User: I'd like to understand one patch on the target, a DUF1428 domain-containing protein from a Gammaproteobacteria bacterium. What does the binder cover there?

Advisor: It covers a mostly helical surface with a greasy middle. One target helix offers R76, D80, Q84, M87 and A88, and E90, T93 and Q94 follow at its far end. Beside them lie a loop from M96 to L101, the strand residues F7 and W110, and M108, G105 and Q106. So methionines and aromatic rings sit at the center, with polar and charged groups around them.

User: These are the two chains I'm starting from. The target comes first.
Target: MNYIDCFIVPIPAARLDDYRDMAALARKVWLDHGALDYQEYLADDVPDGQVTSLPMSVRLEDGEIIGIGIVHYTSREHRDKVMQAVMADERMTQCMQPETLPFDGQRMIWGGFSPLTGIGD
Starting binder, 65 residues: MTLRELYKSAKFRSKLVKKLAKKLEEKGLLSRLLNGVFIMQDAYKNGIIDEFKTPDEFVDWVVSQ

Predicted structure:
Amino acid sequence: MNYIDCFIVPIPAARLDDYRDMAALARKVWLDHGALDYQEYLADDVPDGQVTSLPMSVRLEDGEIIGIGIVHYTSREHRDKVMQAVMADERMTQCMQPETLPFDGQRMIWGGFSPLTGIGD
Amino acid sequence: MTLRELYKSAKFRSKLVKKLAKKLEEKGLLSRLLNGVFIMQDAYKNGIIDEFKTPDEFVDWVVSQ
């Protein structure tokens, strides 16, 4: 069963090319450390909402778009090991510096999710 | 060498992240690892890192946030 991380990122549209370069590096680092898959998605039809919304969740600013990253692992235990290795990888500690990060890291949100079984899986 | 000077090295940042991960795991808070990494980055940028003498002292502060 796949365990996942989901990242919701407020990406400055003006920095999208930089974000793409960082995401390509991040994908390589996660896969090198054994993640099953790594995918990135950009907002196409994301409502602003009234009570809550994806834009509200990251305090989206003018000129930003929502990106979503999804990483697959075999289990929670596998994910915890991969995440530790990825965050300690020098390629990641370099690209996550404030001077190079193409988005506000403080407003990114994320979490791990287990599969919801029994729905026809 | 000060923590600020050491923090400029990707290798040293890697050691700090490993130390942070270990301390968070011991507390059952490993899910907060990425947040802790950003807290370290902010502390470097805003000068809070200068208040600490050792990696352990700095990482303990990060864990407490």
């Amino acid at each position: 069963m796949n365990y996942i991380d989901c990242f919701i990122v407020p990406i400055p549209a003006a920095r999208l090319d930089d974000y793409r370069d960082m995401a390509a590096l991040a994908r390589k680092v996660w896969l090198d450390h054994g993640a099953l898959d790594y995918q990135e998605y950009l907002a196409d039809d994301v409502p602003d909402g009234q009570v809550t919304s994806l834009p509200m969740s990251v305090r989206l600013e003018d000129g930003e778009i929502i990106g979503i990253g999804i990483v697959h692992y075999t289990s929670r235990e596998h994910r915890d090991k991969v995440m530790q290795a990825v965050m300690a990888d020098e390629r990641m500690t370099q690209c996550m510096q404030p001077e190079t990060l193409p988005f506000d890291g403080q407003r990114m949100i994320w979490g791990g999710f287990s599969p919801l079984t029994g729905i026809g899986d | 060498m000060t923590l600020r000077e050491l923090y400029k090295s990707a290798k040293f940042r890697s050691k700090l992240v490993k130390k942070l991960a270990k301390k968070l795991e011991e507390k059952g808070l490993l899910s907060r690892l990425l947040n802790g990494v950003f807290i370290m980055q902010d502390a470097y940028k805003n000068g809070i890192i200068d208040e600490f003498k050792t990696p352990d002292e700095f990482v303990d502060w990060v864990v407490s946030q």

Advisor: Two binder helices do the work. Helix 2 runs through A10, R13, S14, V17, K18 and A21, and lies along the target's helix. Helix 3 runs through L30, L33, L34, F38, Q41 and D42, and reaches the methionines, W110 and the loop. Bear in mind that the structures and the shifts in binding discussed here all come from computation; nothing was measured, so real binding remains unknown.

User: Take V37 on helix 3 first. What does V37->I do, adding a little more hydrocarbon?

Advisor: This edit is predicted to be beneficial, so V37->I joins the working design. In the starting model, V37 has only a marginal contact with the target's M96. I37 instead rests against the target's M87. A likely reason is size: the larger nonpolar side chain can bury more surface against a nonpolar methionine.

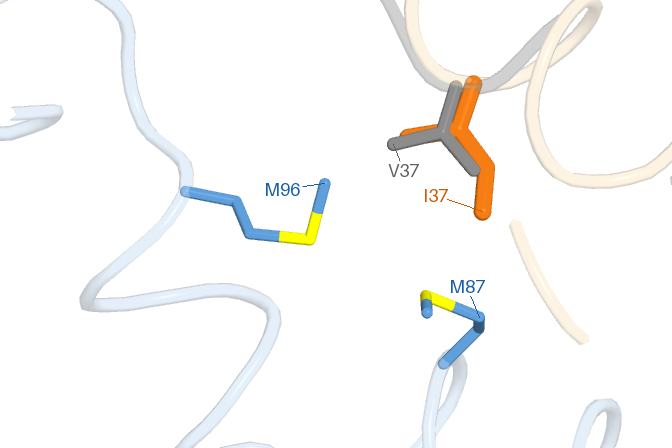
Close-up of V37->I on the binder, with the old side chain in gray, the new one in orange, and the target's M87 and M96 in blue. These views use one predicted model apiece and draw its polar contacts as dashes; the text follows the consensus of the predictions, so the two can differ.

User: Next is L34, also on helix 3. What about L34->A, which trims the side chain to a single methyl?

Advisor: The mutant is predicted to be strongly deleterious, and the working design keeps L34. That leucine sits against the target's M87 and W110, while A34 has no lasting contact with the target at all. S14 of the binder gains an H-bond to the target's T93, but this doesn't rescue the prediction. The loss probably reflects the missing nonpolar bulk in the greasy center of the site.

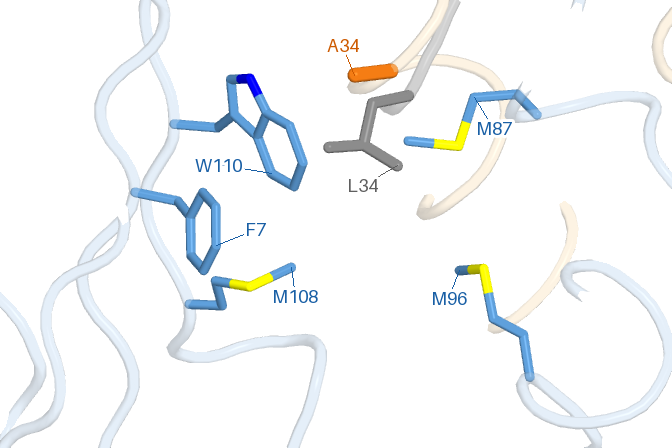
Close-up of L34->A on the binder, with the target's F7, M87, M96, M108 and W110.

User: Then E25, near the end of helix 2. E25->D keeps the negative charge and shortens the side chain. Does that matter?

Advisor: It is predicted to be neutral, and E25 stays. The glutamate only grazes the target's Q84, and D25 makes no steady contact with the target. With so little interaction there to begin with, a shorter acid has little to lose.

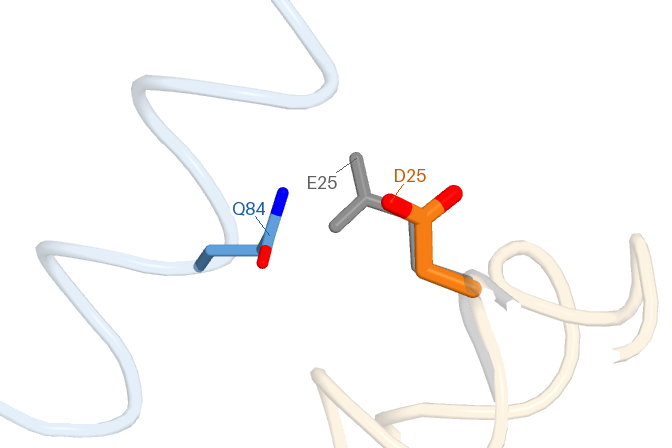
Close-up of E25->D on the binder, with the target's Q84.

User: R13 is on helix 2. What happens with R13->G, which removes the whole side chain?

Advisor: Binding is predicted to suffer: the edit is deleterious, and R13 stays in the working design. The arginine side chain H-bonds to the backbone of the target's T93 and to Q94, and it lies over T93 and Q97. G13 keeps only a faint touch on T93. Some contacts appear elsewhere, including a backbone H-bond from the binder's Y7 to the target's Q97 and contact between Y44 and P98, while L30 lets go of D80. The gains evidently don't make up for the empty space, though glycine may also loosen the helix, so the contacts may not be the whole story.

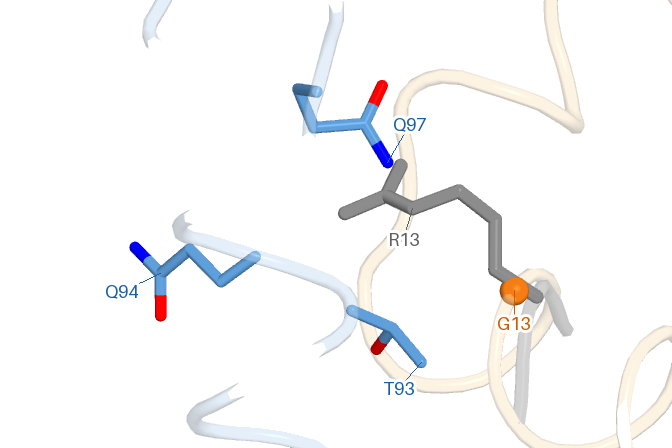
Close-up of R13->G on the binder, with the target's T93, Q94 and Q97.

User: And K18, further along helix 2? K18->E swaps a positive charge for a negative one.

Advisor: That swap is predicted to be neutral, so K18 is retained. The lysine lies against the target's A88, and E18 makes only a slight contact there. S14 picks up an H-bond to the target's T93. Since alanine carries no charge, the sign of the charge facing it probably counts for little.

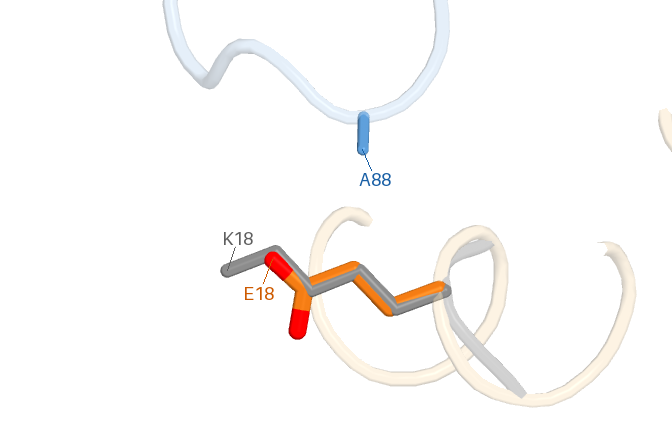
Close-up of K18->E on the binder, with the target's A88.

User: Now Q41, toward the end of helix 3. What does Q41->V do, replacing a polar side chain with a compact nonpolar one?

Advisor: Here the prediction is deleterious, and Q41 remains. Its side chain H-bonds to the backbone of the target's M96. V41 gives that up and touches only the target's P98, and a new H-bond from S14 to T93 doesn't offset the change. One plausible reading is that valine is too small to repay the lost polar contact with nonpolar ones.

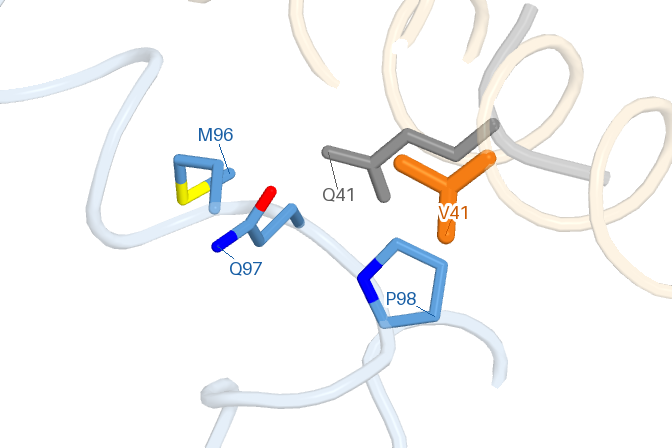
Close-up of Q41->V on the binder, with the target's M96, Q97 and P98.

User: L30 starts helix 3's side of the interface. How does L30->T fare, with a smaller side chain that carries a hydroxyl?

Advisor: The mutant is predicted to be neutral, and the working design is unchanged. L30 lies across the target's D80 and Q84. T30 drops the contact with Q84 but forms an H-bond to D80. Both target residues are polar, so a small polar side chain can plausibly stand in for a greasy one here.

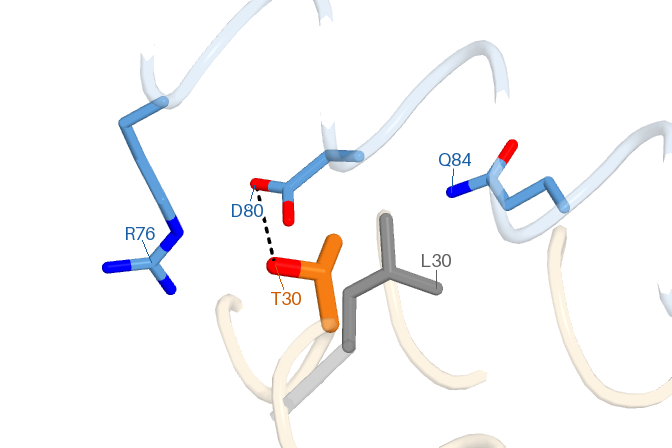
Close-up of L30->T on the binder, with the target's R76, D80 and Q84.

User: Let's return to R13. What about R13->M, which keeps a long side chain but drops the charge?

Advisor: Expect no real change: this edit is predicted to be neutral, and R13 stays. M13 loses the H-bonds to the target's T93 backbone and Q94, yet still covers T93. Elsewhere, the binder's Y7 gains a backbone H-bond to Q97, and Y44 reaches the target's P98 and E99. Set beside R13->G, which also gained the Y7 and Y44 contacts with Q97 and P98, this suggests that having a sizeable side chain over T93 matters more than the arginine's particular H-bonds.

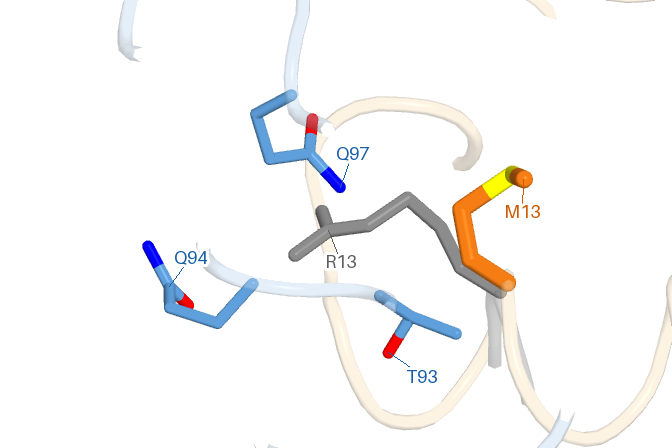
Close-up of R13->M on the binder, with the target's T93, Q94 and Q97.

User: A21 is near the middle of the binder's helix 2. What does A21->K do, putting a long, positively charged side chain there?

Advisor: It is predicted to be severely deleterious, and A21 is kept. The alanine sits snugly against the target's Q84. With K21, the model no longer places the binder dependably on the target, so there are no new contacts worth reading. The likely problem is bulk, with or without the added charge, where a small side chain had fitted.

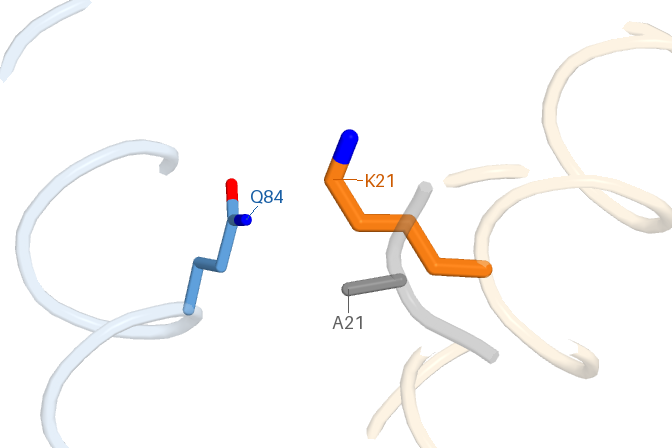
Close-up of A21->K on the binder, with the target's Q84.

User: A10 is at the start of helix 2's contact with the target. How about A10->E, a larger and negatively charged residue?

Advisor: Strongly deleterious, according to the prediction, so A10 stays. In the working design, A10's backbone H-bonds to the target's T93. With E10, the modelled complex has no reliable arrangement, and its contacts can't be interpreted. Size may be to blame, and so may charge, since the target's own acidic E90 is close by; this edit can't separate the two.

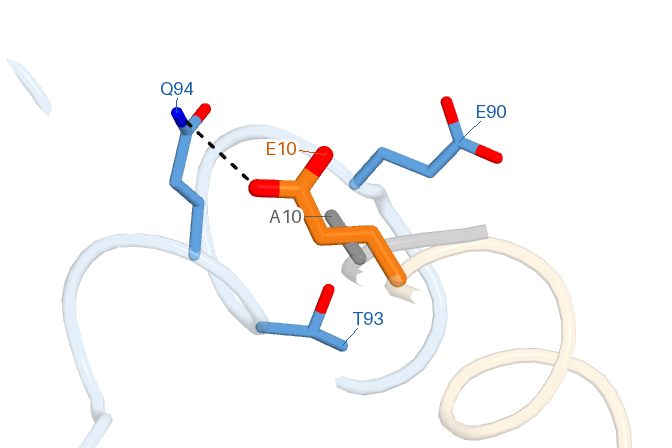
Close-up of A10->E on the binder, with the target's E90, T93 and Q94.

User: Back to L30, this time L30->V, which stays nonpolar but is slightly smaller. What changes?

Advisor: Very little: the edit is predicted to be neutral, and L30 is retained. V30 touches the same two target residues as the leucine, D80 and Q84. The unchanged contacts fit the unchanged prediction, and the tolerance matches what L30->T showed.

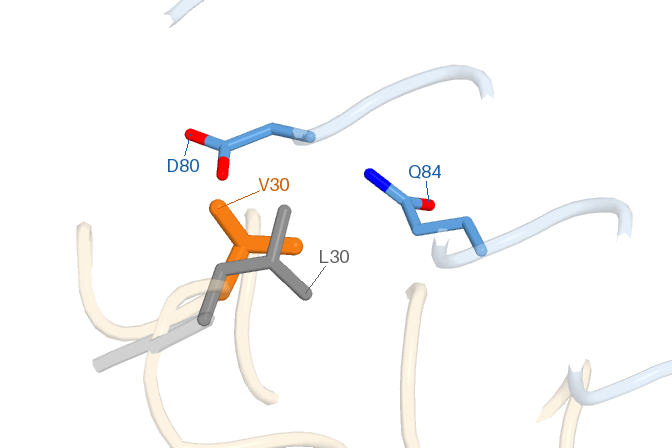
Close-up of L30->V on the binder, with the target's D80 and Q84.

User: And Q41 again, now as Q41->M, a long, flexible, nonpolar side chain?

Advisor: This one is predicted to be beneficial, and M41 enters the working design alongside I37. The glutamine's H-bond to the M96 backbone goes, but M41 spreads over the target's M96, Q97, P98 and L101, and the binder's Y44 now meets P98 too. Valine gave up the same H-bond and reached only P98, so the methionine's longer nonpolar reach is the probable difference.

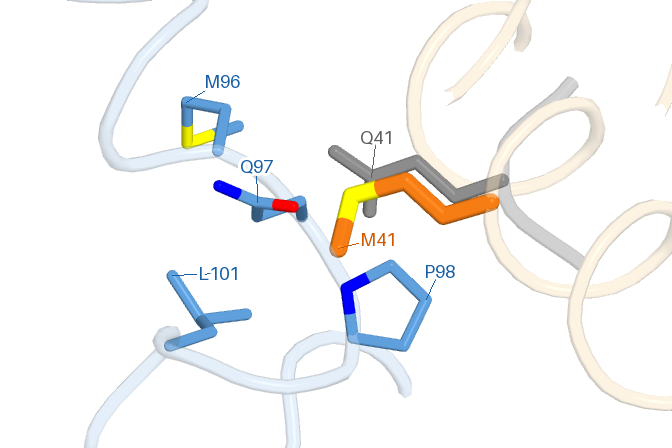
Close-up of Q41->M on the binder, with the target's M96, Q97, P98 and L101.

User: With I37 and M41 in place, consider S14 on helix 2. What does S14->N do, trading a small polar side chain for a larger one?

Advisor: The prediction is heavily deleterious, and S14 stays. N14 keeps the side-chain H-bond to the backbone of the target's A88 and also leans on T93. Around it, however, A10 loses its backbone H-bond to T93, K11 loses E90, and R13 loses T93, while Y7 and R13 shift onto P98 and L33 onto M87. The extra size seems to disturb how this stretch of helix 2 sits, even though the H-bond survives.

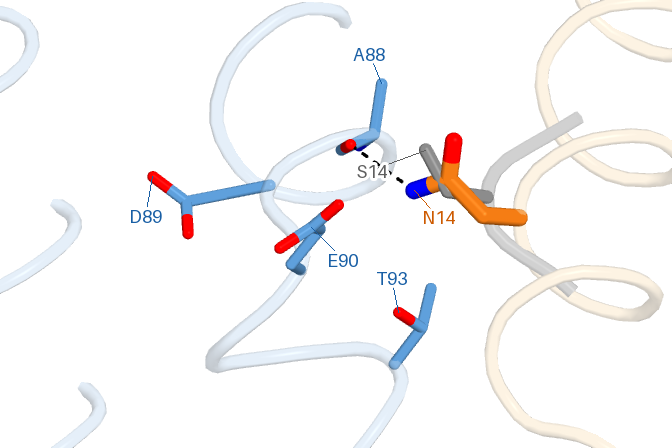
Close-up of S14->N on the binder, with the target's A88, D89, E90 and T93.

User: Does L30->V behave differently now that the working design carries M41?

Advisor: No, it is again predicted to be neutral, and L30 stays. In this version L30 contacts the target's Q84, and V30 contacts both D80 and Q84. The additional contact brings no predicted gain, in keeping with a tolerant position.

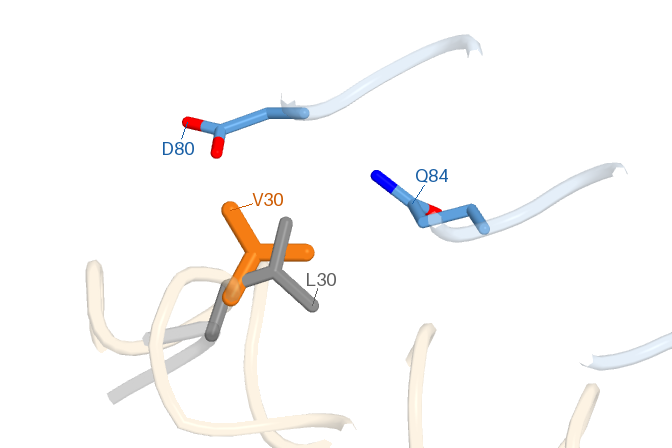
Close-up of L30->V on the binder carrying M41, with the target's D80 and Q84.

User: What about L34->I, which keeps the size at that position but changes the branching?

Advisor: The mutant is predicted to be neutral, so L34 is left in place. L34 touches the target's F7, M87 and W110; I34 holds M87 and W110 and exchanges F7 for M83. S14 gains an H-bond to T93, and the binder's F38 loses W110. Compared with the damaging L34->A, this suggests that nonpolar bulk is what counts, more than its exact shape.

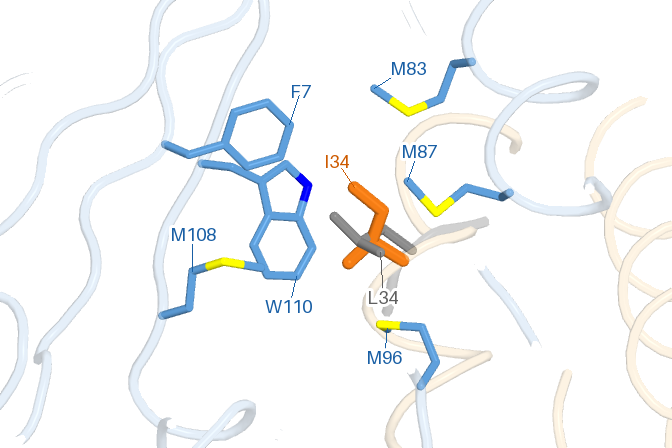
Close-up of L34->I on the binder, with the target's F7, M83, M87, M96, M108 and W110.

User: Now M41->W, a much bigger, rigid aromatic side chain at the position that was once Q41?

Advisor: It is predicted to be deleterious, and M41 is kept. W41 covers only the target's Q97 and P98, losing M96 and L101, and the binder's Y44 comes away from P98. S14's new H-bond to T93 doesn't compensate. Tryptophan is large, but it is probably too rigid to spread over this loop as the methionine does.

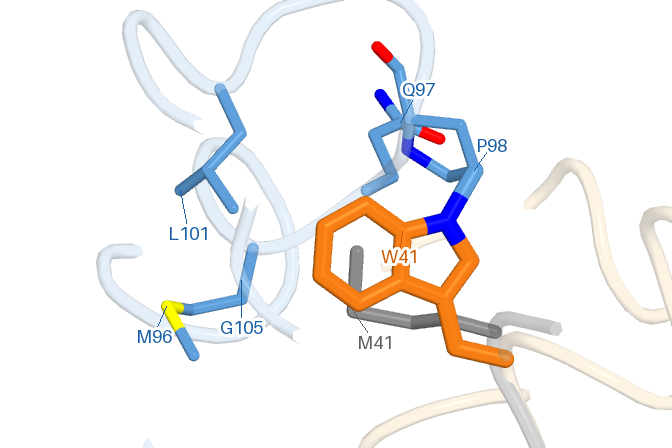
Close-up of M41->W on the binder, with the target's M96, Q97, P98, L101 and G105.

User: N35 is next to L34 on helix 3. What does N35->L do, replacing a polar side chain with a greasy one?

Advisor: This edit is predicted to be deleterious, and the working design keeps N35. Both the asparagine and L35 rest against the target's W110, so the listed contacts don't explain the drop. The cause is open.

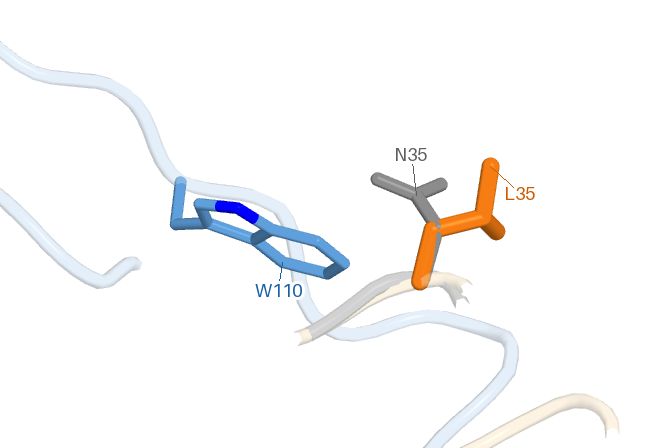
Close-up of N35->L on the binder, with the target's W110.

User: So which design comes out best?

Advisor: The best is the working design with V37->I/Q41->M, predicted to bind far better than the starting binder. Each edit was beneficial when it was added.
Best binder: MTLRELYKSAKFRSKLVKKLAKKLEEKGLLSRLLNGIFIMMDAYKNGIIDEFKTPDEFVDWVVSQ

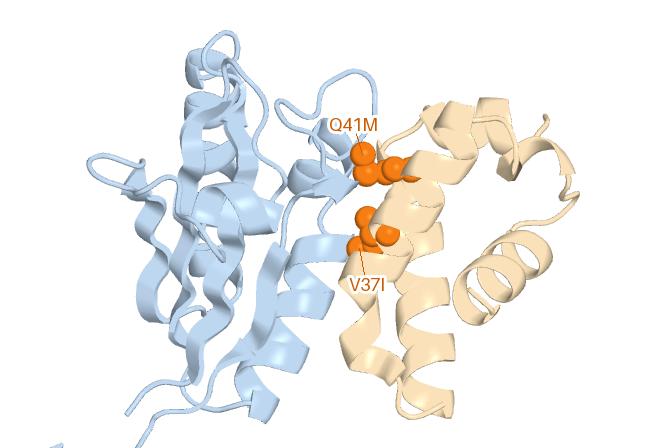
The whole complex, with the target in pale blue, the binder in pale orange, and the changed side chains I37 and M41 as orange spheres.

User: What does this target want from a binder, then?

Advisor: The predictions favor a nonpolar core on helix 3. Position 34 needs bulk against the target's M87 and W110: leucine and isoleucine serve equally, alanine fails. Isoleucine at 37 adds to that contact with M87. Position 41 favors a long, flexible nonpolar side chain over the M96 to L101 loop; valine falls short, and tryptophan covers less of it. Not every spot near W110 wants grease, though, since leucine at 35 is worse than asparagine.

Helix 2 calls for a close fit. The predictions favor small residues at 10, 14 and 21, and warn against glutamate, asparagine and lysine there, respectively, though each position has had only one replacement. At 13, arginine or methionine over T93 is suitable, and glycine is not. Positions 18, 25 and 30 tolerate the changes tried, so they look like places to adjust other properties.

There's also a caution about counting contacts. An added H-bond from S14 to T93 accompanies neutral and deleterious edits alike, so a single new bond is a poor guide when the nonpolar center or the fit of helix 2 is disturbed.